Scientist: The target is an ACB domain-containing protein: MDEKELEIRFQEAVEIASKMSQSELPQDVQLRLYAYYKQATFGTINYNNSADFDLRNAFKTNAWMQISHLSIDEAKELYTEAIHEIANSKK

The starting binder is an antibody Fv: VH: QVQLVQSGAEVKKPGSSVKVSCKASGGTFSNYAFHWVRQAPGQGLEWMGGIDPLFRSIDYNQRFKGRVTITADESTSTAYMELSSLRSEDTAVYYCARLKRVAMGIEYADYWGQGTLVTVSS VL: DIVMTQTPLSLSVTPGQPASISCRSSQSLEDSLGVSLLHWYLQKPGQSPQLLIYFASRRASGVPDRFSGSGSGTDFTLKISRVEAEDVGVYYCMQNLQVPDTFGQGTKLEIK

Predicted structure:
Amino acid sequence: MDEKELEIRFQEAVEIASKMSQSELPQDVQLRLYAYYKQATFGTINYNNSADFDLRNAFKTNAWMQISHLSIDEAKELYTEAIHEIANSKK
Amino acid sequence: QVQLVQSGAEVKKPGSSVKVSCKASGGTFSNYAFHWVRQAPGQGLEWMGGIDPLFRSIDYNQRFKGRVTITADESTSTAYMELSSLRSEDTAVYYCARLKRVAMGIEYADYWGQGTLVTVSS
Amino acid sequence: DIVMTQTPLSLSVTPGQPASISCRSSQSLEDSLGVSLLHWYLQKPGQSPQLLIYFASRRASGVPDRFSGSGSGTDFTLKISRVEAEDVGVYYCMQNLQVPDTFGQGTKLEIK
Repeated sequence: MDEKELEIRFQEAVEIASKMSQSELPQDVQLRLYAYYKQATFGTINYNNSADFDLRNAFKTNAWMQISHLSIDEAKELYTEAIHEIANSKK
Repeated sequence: QVQLVQSGAEVKKPGSSVKVSCKASGGTFSNYAFHWVRQAPGQGLEWMGGIDPLFRSIDYNQRFKGRVTITADESTSTAYMELSSLRSEDTAVYYCARLKRVAMGIEYADYWGQGTLVTVSS
Repeated sequence: DIVMTQTPLSLSVTPGQPASISCRSSQSLEDSLGVSLLHWYLQKPGQSPQLLIYFASRRASGVPDRFSGSGSGTDFTLKISRVEAEDVGVYYCMQNLQVPDTFGQGTKLEIK
């Protein structure tokens, strides 16, 4: 129930995000959005995932590792909150 | 207005190098990745590589085997592509493209430069 | 490298008629959340490429709604509901799921 509601809100945030440019946001905000998204989708970084080309980039892996203490659900919530805050500030 | 203005056409001899510039306006330069794509006469598009200041990464198409060097100068808002050891088959129009980033860090090229013709002949 | 195969390579269309272009990839272009990293570009005669569709189905800013994209996995389609004279040029699909980015061979659209 709570997990289902969170998943719905996360998917709604992803839909908003897919239409929303983040390129003019500060770079640290862009890195944080990347890290939340990766943690929300893959959980804690796993170097055995050969399909994930991000594992070859130190900046990406470092950003993801810094929030590896977050659960998947915590990352989904933080991502969702960040996307809505950005969307509201553009109005 | 987003605008990418490339340097002018060049005629080069085999074995030499060419450096093409791409001056960007309309946005914060260091927030965008820049890719280079070429098109030989009558042919399709070929990705050469790109530079991403956010992730401090440069990726190259291995087909070029280190002949390509991609750089960027934030102070002049200009991306560069240098192709060395030129051959006649390197005759092409060279495009720069700016990549827009949406959430999830996913990128796609939304603006292109006008193209730079490089002709390699003896 | 991901191979992108377009069909047809050439189209000749009467104005006002629909057009459809297929793009097939050698492997799935979906990320872990089902987002397709497949994009469509138009290169009009004598011009640079311009973005038409991103993420398989989303129209770029300023692109008329007669253009639509669909598909997932390895099979993608670009449709033009009513072709206009300004639509002539070469259409390319492109993937950026894996380095190197790769393009289809292009589909030349002409008016007859």

How does it sit?

Colleague: All structures and binding effects here are computed, not measured. Numbering runs sequentially along each chain. The heavy-chain CDR-H1 lies along the target's Ser23 to Gln27, CDR-H2 covers a helical patch around Leu31 and Tyr34, and CDR-H3 follows the stretch from Val14 to Ser23. The light chain reaches target residues including Phe10, Tyr37 and Phe42. This design is our first reference.

Scientist: Is the mutant with heavy-chain T28N and N31L favourable or unfavourable for binding?

Colleague: Unfavourable, by prediction, so the reference stays. In CDR-H1, Thr28 hydrogen-bonds to target Glu24, and Asn31 to the backbone of target Ser23 and Leu25. Leucine's side chain cannot make such bonds, which may matter, but the mutant has no reliable placement to inspect.

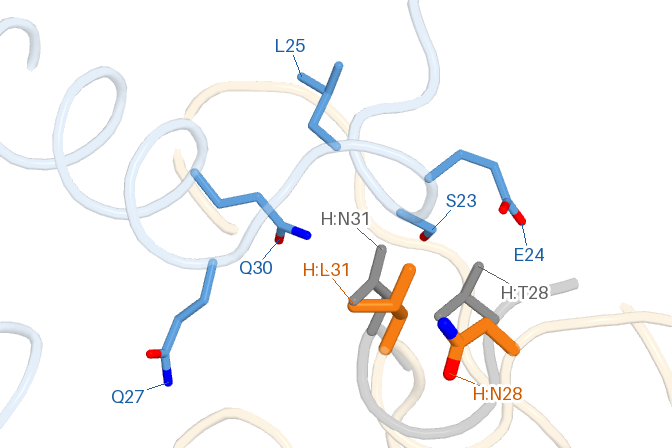
Heavy-chain T28N and N31L near target Ser23, Glu24 and Leu25, with old side chains gray, new ones orange and target residues blue. The close-ups each come from a single predicted structure, whose polar contacts are dashed; the text goes by what most predictions agree on, which may be fewer bonds.

Scientist: What is the expected outcome of heavy-chain L54F with R56T?

Colleague: Probably diminished binding, and neither is kept. In CDR-H2, Leu54 rests against target Gln27, Gln30 and Leu31, and Arg56 against target Phe59. The ring may crowd that helix, or threonine may offer too little surface; the new contacts are uncertain.

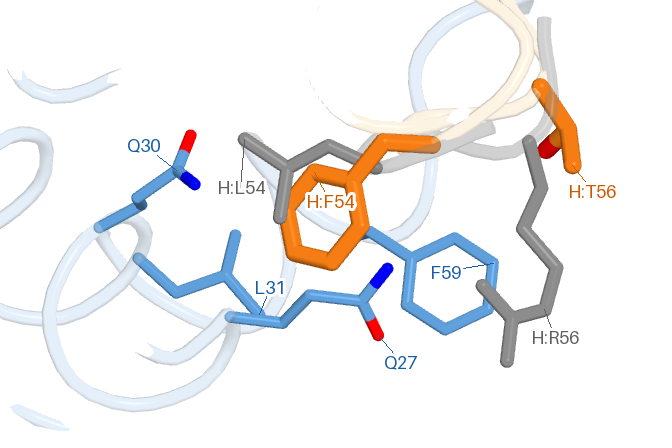
Heavy-chain L54F and R56T with target Gln27, Gln30, Leu31 and Phe59.

Scientist: Does heavy-chain K100R with light-chain L33H reduce binding?

Colleague: No, predicted binding holds, and the reference stands. In CDR-H3, arginine meets target Ser21 as lysine does. In CDR-L1, histidine exchanges leucine's packing against target Phe10, Val14 and Tyr37 for hydrogen bonds to Thr41 and Phe42, while heavy-chain Thr28 loses its bonds to target Glu24. Gains and losses may cancel.

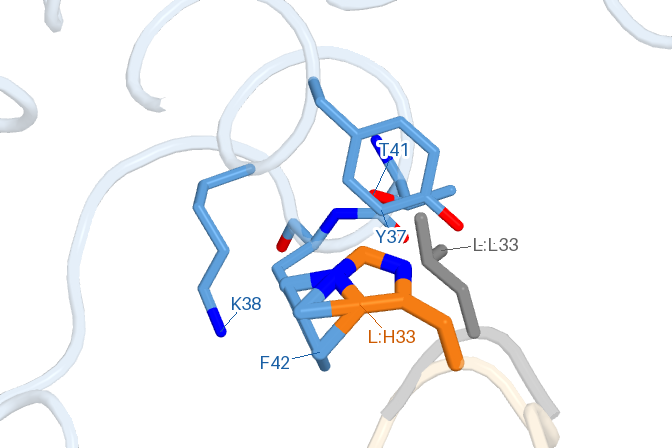
Light-chain L33H near target Tyr37, Thr41 and Phe42, with the old binder laid onto the new pose.

Scientist: Is the binder worse than the reference after heavy-chain A103F and M104T?

Colleague: Yes, it is predicted to bind worse, so both are dropped. In CDR-H3, Ala103 bonds backbone to backbone with target Ala17, and Met104 lies against target Val14 and Tyr37. A ring may not fit so close, and threonine has less reach, though the mutant's position is unresolved.

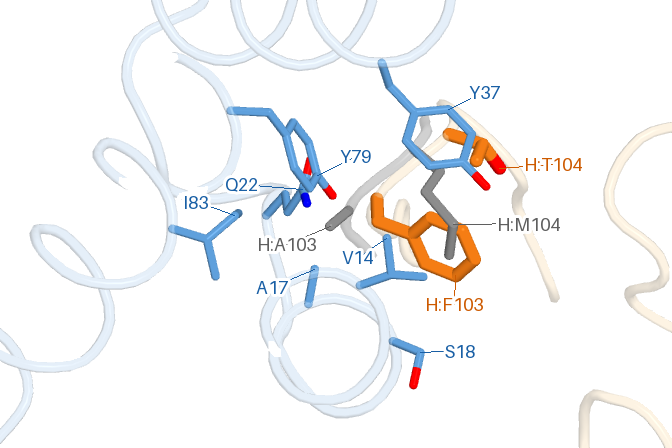
Heavy-chain A103F and M104T with target Val14, Ala17 and Tyr37.

Scientist: Is heavy-chain V102N with light-chain L33N favourable or unfavourable?

Colleague: Strongly favourable in the prediction, and this becomes the reference. Heavy-chain Val102 only presses against target Ser18 and Met20, whereas asparagine hydrogen-bonds to the Ser18 backbone. Light-chain Asn33 replaces leucine's hydrophobic contacts with a hydrogen bond to target Tyr37. Heavy-chain Ala103 also gains backbone bonds to target Met20 and Tyr79, although heavy-chain Thr28 and Phe55 lose their bonds to target Glu24 and Asn57. Small amides seem to suit these polar groups, but neither mutation can be credited alone.

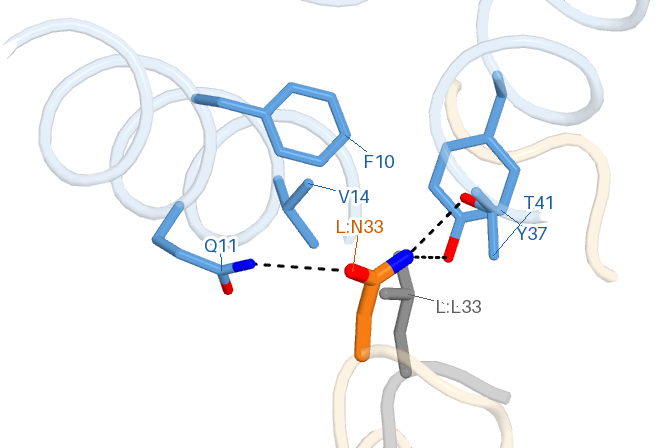
Light-chain L33N with target Phe10, Val14 and Tyr37.

Scientist: What should we expect from heavy-chain Y32N with F55W?

Colleague: Probably weaker binding, so neither carries forward. In CDR-H1, Tyr32 contacts target Ser23 and bonds to Glu24; asparagine bonds only to Ser23. In CDR-H2, tryptophan keeps phenylalanine's contacts with target Leu31, Tyr34 and Lys60, adding Phe59 and a backbone bond to Asn57. Losing tyrosine may outweigh those additions, or tryptophan may fit less comfortably.

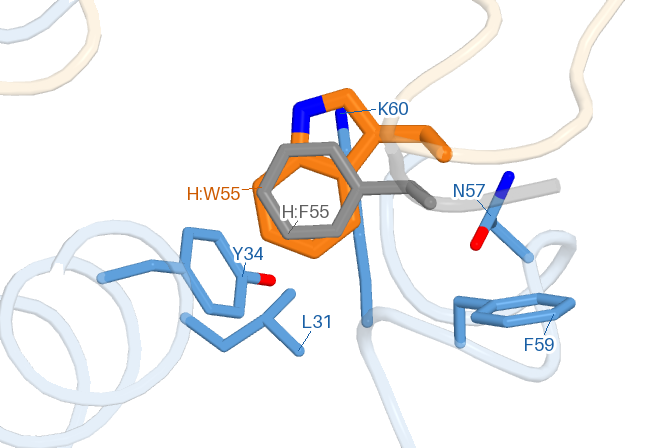
Heavy-chain F55W with target Leu31, Tyr34, Asn57, Phe59 and Lys60.

Scientist: Does heavy-chain K100G reduce binding?

Colleague: No, it increases predicted binding and joins the reference. Lysine only grazes target Ser21 and Ser23, and glycine just brushes Ser23, while heavy-chain Thr28 regains its bonds to target Glu24. Removing a long, little-used side chain may let neighbouring loops settle.

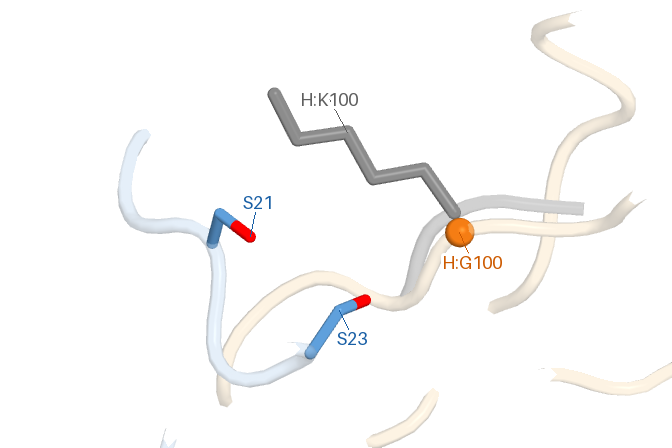
Heavy-chain K100G with target Ser21 and Ser23.

Scientist: Is the heavy-chain R101N mutant a worse binder than that reference?

Colleague: Yes, far worse as modelled, and it is set aside. Arg101 in CDR-H3 uses its backbone to bond with target Gln22 and Ser23. Asparagine has the same backbone, yet no dependable binding arrangement emerges, so those bonds alone do not explain the loss.

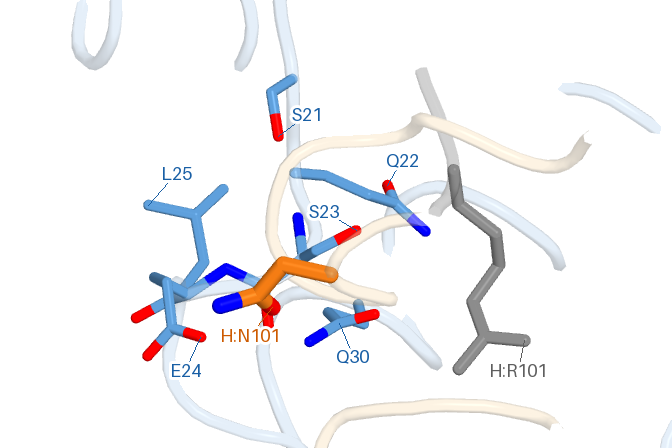
Heavy-chain R101N laid onto the reference pose, near target Gln22, Ser23 and Gln30.

Scientist: Is heavy-chain R101T with light-chain N96Q favourable or unfavourable?

Colleague: Strongly unfavourable, as computed; the reference stays. Light-chain Asn96, in CDR-L3, has a backbone bond to the target's Arg56, and the mutant's contacts cannot be established. Either mutation could contribute, but both replacements of heavy-chain Arg101 accompany large losses, suggesting its side chain helps position the loop.

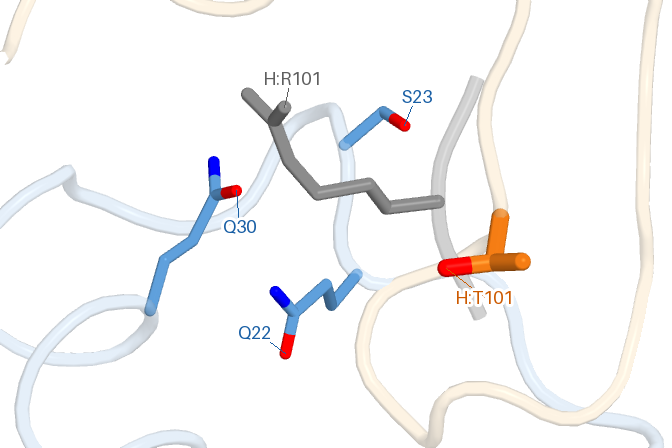
Heavy-chain R101T laid onto the reference pose, near target Gln22, Ser23 and Gln30.

Scientist: What is the expected outcome of heavy-chain F55L?

Colleague: Probably diminished binding, so phenylalanine remains. Leucine keeps target Lys60 but leaves Leu31 and Tyr34 for Asn57 and Phe59, and heavy-chain Leu54 also loses target Leu31. New contacts, including a salt bridge from heavy-chain Asp59 to target Arg56, apparently cannot replace the ring's hydrophobic packing.

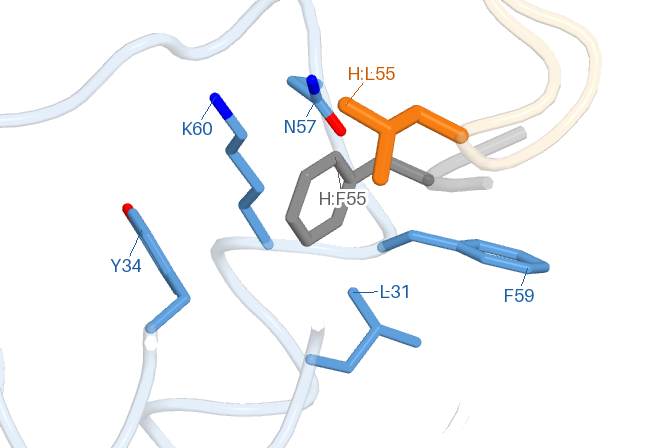
Heavy-chain F55L with target Leu31, Tyr34, Asn57, Phe59 and Lys60.

Scientist: Do heavy-chain F55Y and G105I reduce binding?

Colleague: Yes, predicted binding falls sharply, and both are discarded. Tyrosine adds a hydroxyl to the ring beside target Leu31 and Tyr34. Isoleucine adds branched bulk in CDR-H3, where glycine skims target Gln22. Either could disturb the fit, but there is no trustworthy pose to check.

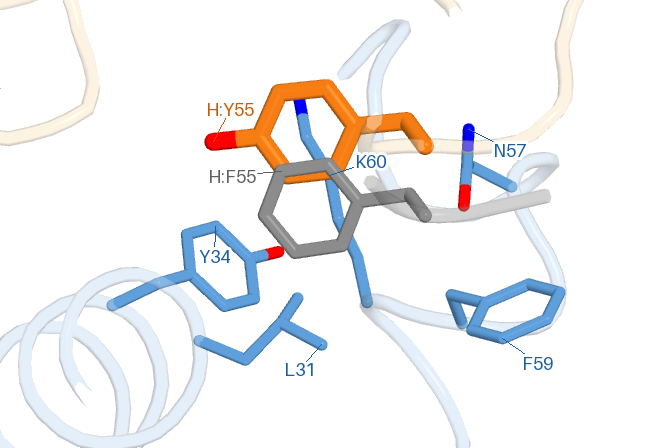
Heavy-chain F55Y with target Leu31, Tyr34 and Lys60.

Scientist: Is the binder worse after heavy-chain R56I and light-chain Q98W?

Colleague: No, it is expected to bind about the same, leaving the reference unchanged. Isoleucine leans on target Phe59 as arginine does, suggesting that contact needs no charge. In CDR-L3, glutamine's faint contact with target Arg56 gives way to tryptophan against target Asp52, without evident net benefit.

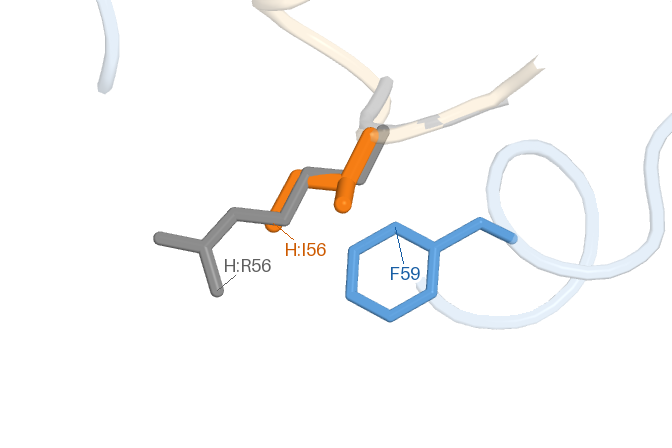
Heavy-chain R56I with target Phe59.

Scientist: Is light-chain S32Y favourable or unfavourable?

Colleague: Neither; it looks neutral in the prediction, so serine stays. This CDR-L1 position already touches target Phe42, and tyrosine adds Thr41. The extra surface seems to contribute little.

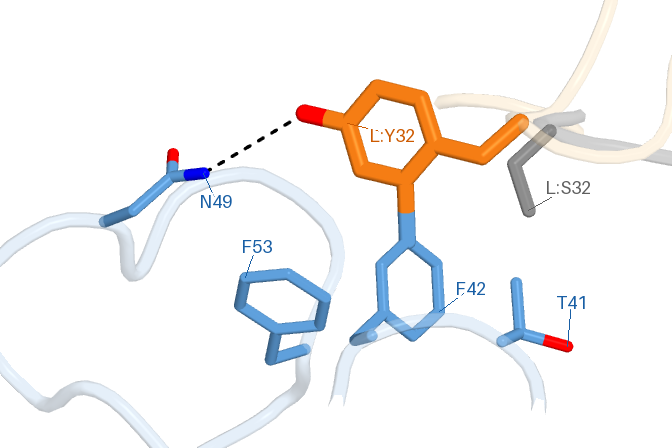
Light-chain S32Y with target Thr41 and Phe42.

Scientist: What should we expect from heavy-chain F55L with R56S?

Colleague: Probably weaker binding, and neither is retained. Leucine again gives up target Leu31 and Tyr34, while serine hardly reaches target Phe59, arginine's partner. The salt bridge from heavy-chain Asp59 reappears, but the result resembles F55L alone, so losing the ring may suffice to explain it.

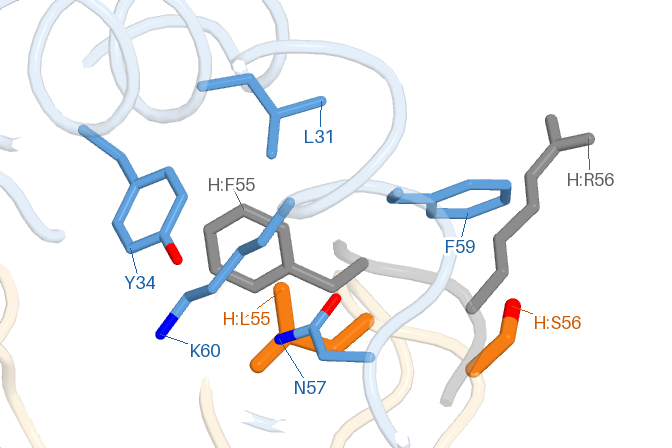
Heavy-chain F55L and R56S with target Leu31, Tyr34, Phe59 and Lys60.

Scientist: Do heavy-chain D59E and I106F reduce binding?

Colleague: No, they increase predicted binding, giving a new reference. In CDR-H2, Asp59 only grazes target Arg56, and glutamate finds no stable partner. In CDR-H3, Ile106 has no lasting target contact, whereas phenylalanine rests against target Tyr37. That aromatic contact is a plausible explanation, although no mutant separates the two mutations.

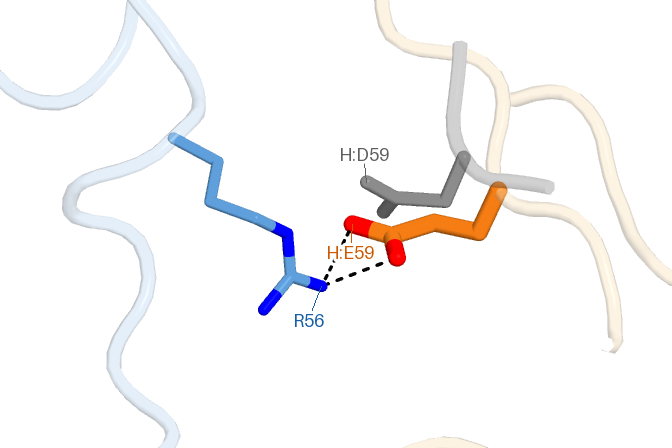
Heavy-chain D59E with target Arg56.

Scientist: Which design ranks highest overall?

Colleague: This last reference, carrying heavy-chain D59E, K100G, V102N and I106F with light-chain L33N: VH: QVQLVQSGAEVKKPGSSVKVSCKASGGTFSNYAFHWVRQAPGQGLEWMGGIDPLFRSIEYNQRFKGRVTITADESTSTAYMELSSLRSEDTAVYYCARLGRNAMGFEYADYWGQGTLVTVSS VL: DIVMTQTPLSLSVTPGQPASISCRSSQSLEDSNGVSLLHWYLQKPGQSPQLLIYFASRRASGVPDRFSGSGSGTDFTLKISRVEAEDVGVYYCMQNLQVPDTFGQGTKLEIK

It is predicted to bind far better than the start, with moderate confidence in its interface.

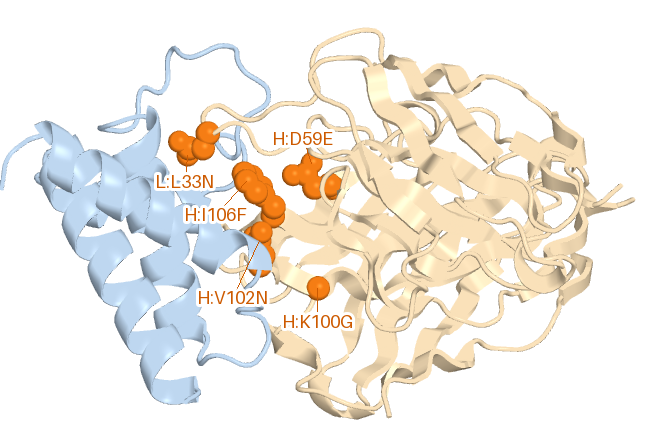
The final complex, with the target pale blue, the binder pale orange and side chains that differ from the start as orange spheres.

Scientist: So what does this target want from a binder?

Colleague: The predictions favour a CDR-H3 that hydrogen-bonds along the target's Ala17 to Ser23, with heavy-chain Gly100 leaving room, Arg101 retained, Asn102 offering an amide and Ala103 staying small. Around target Tyr37, they favour hydrophobic heavy-chain Met104 and Phe106 alongside polar light-chain Asn33. Heavy-chain Leu54 and Phe55 supply hydrophobic cover for target Leu31 and Tyr34, while heavy-chain Thr28, Asn31 and Tyr32 provide hydrogen bonds to the target loop around Glu24.

Light-chain position 32 tolerates tyrosine, and heavy-chain position 56 appears to accept isoleucine. Many of these preferences rest on paired mutations, including the caution against bulk at heavy-chain positions 103 and 105. The clearest things to avoid, by prediction, are replacing heavy-chain Arg101 with a short polar residue and trading the heavy-chain Phe55 ring for leucine.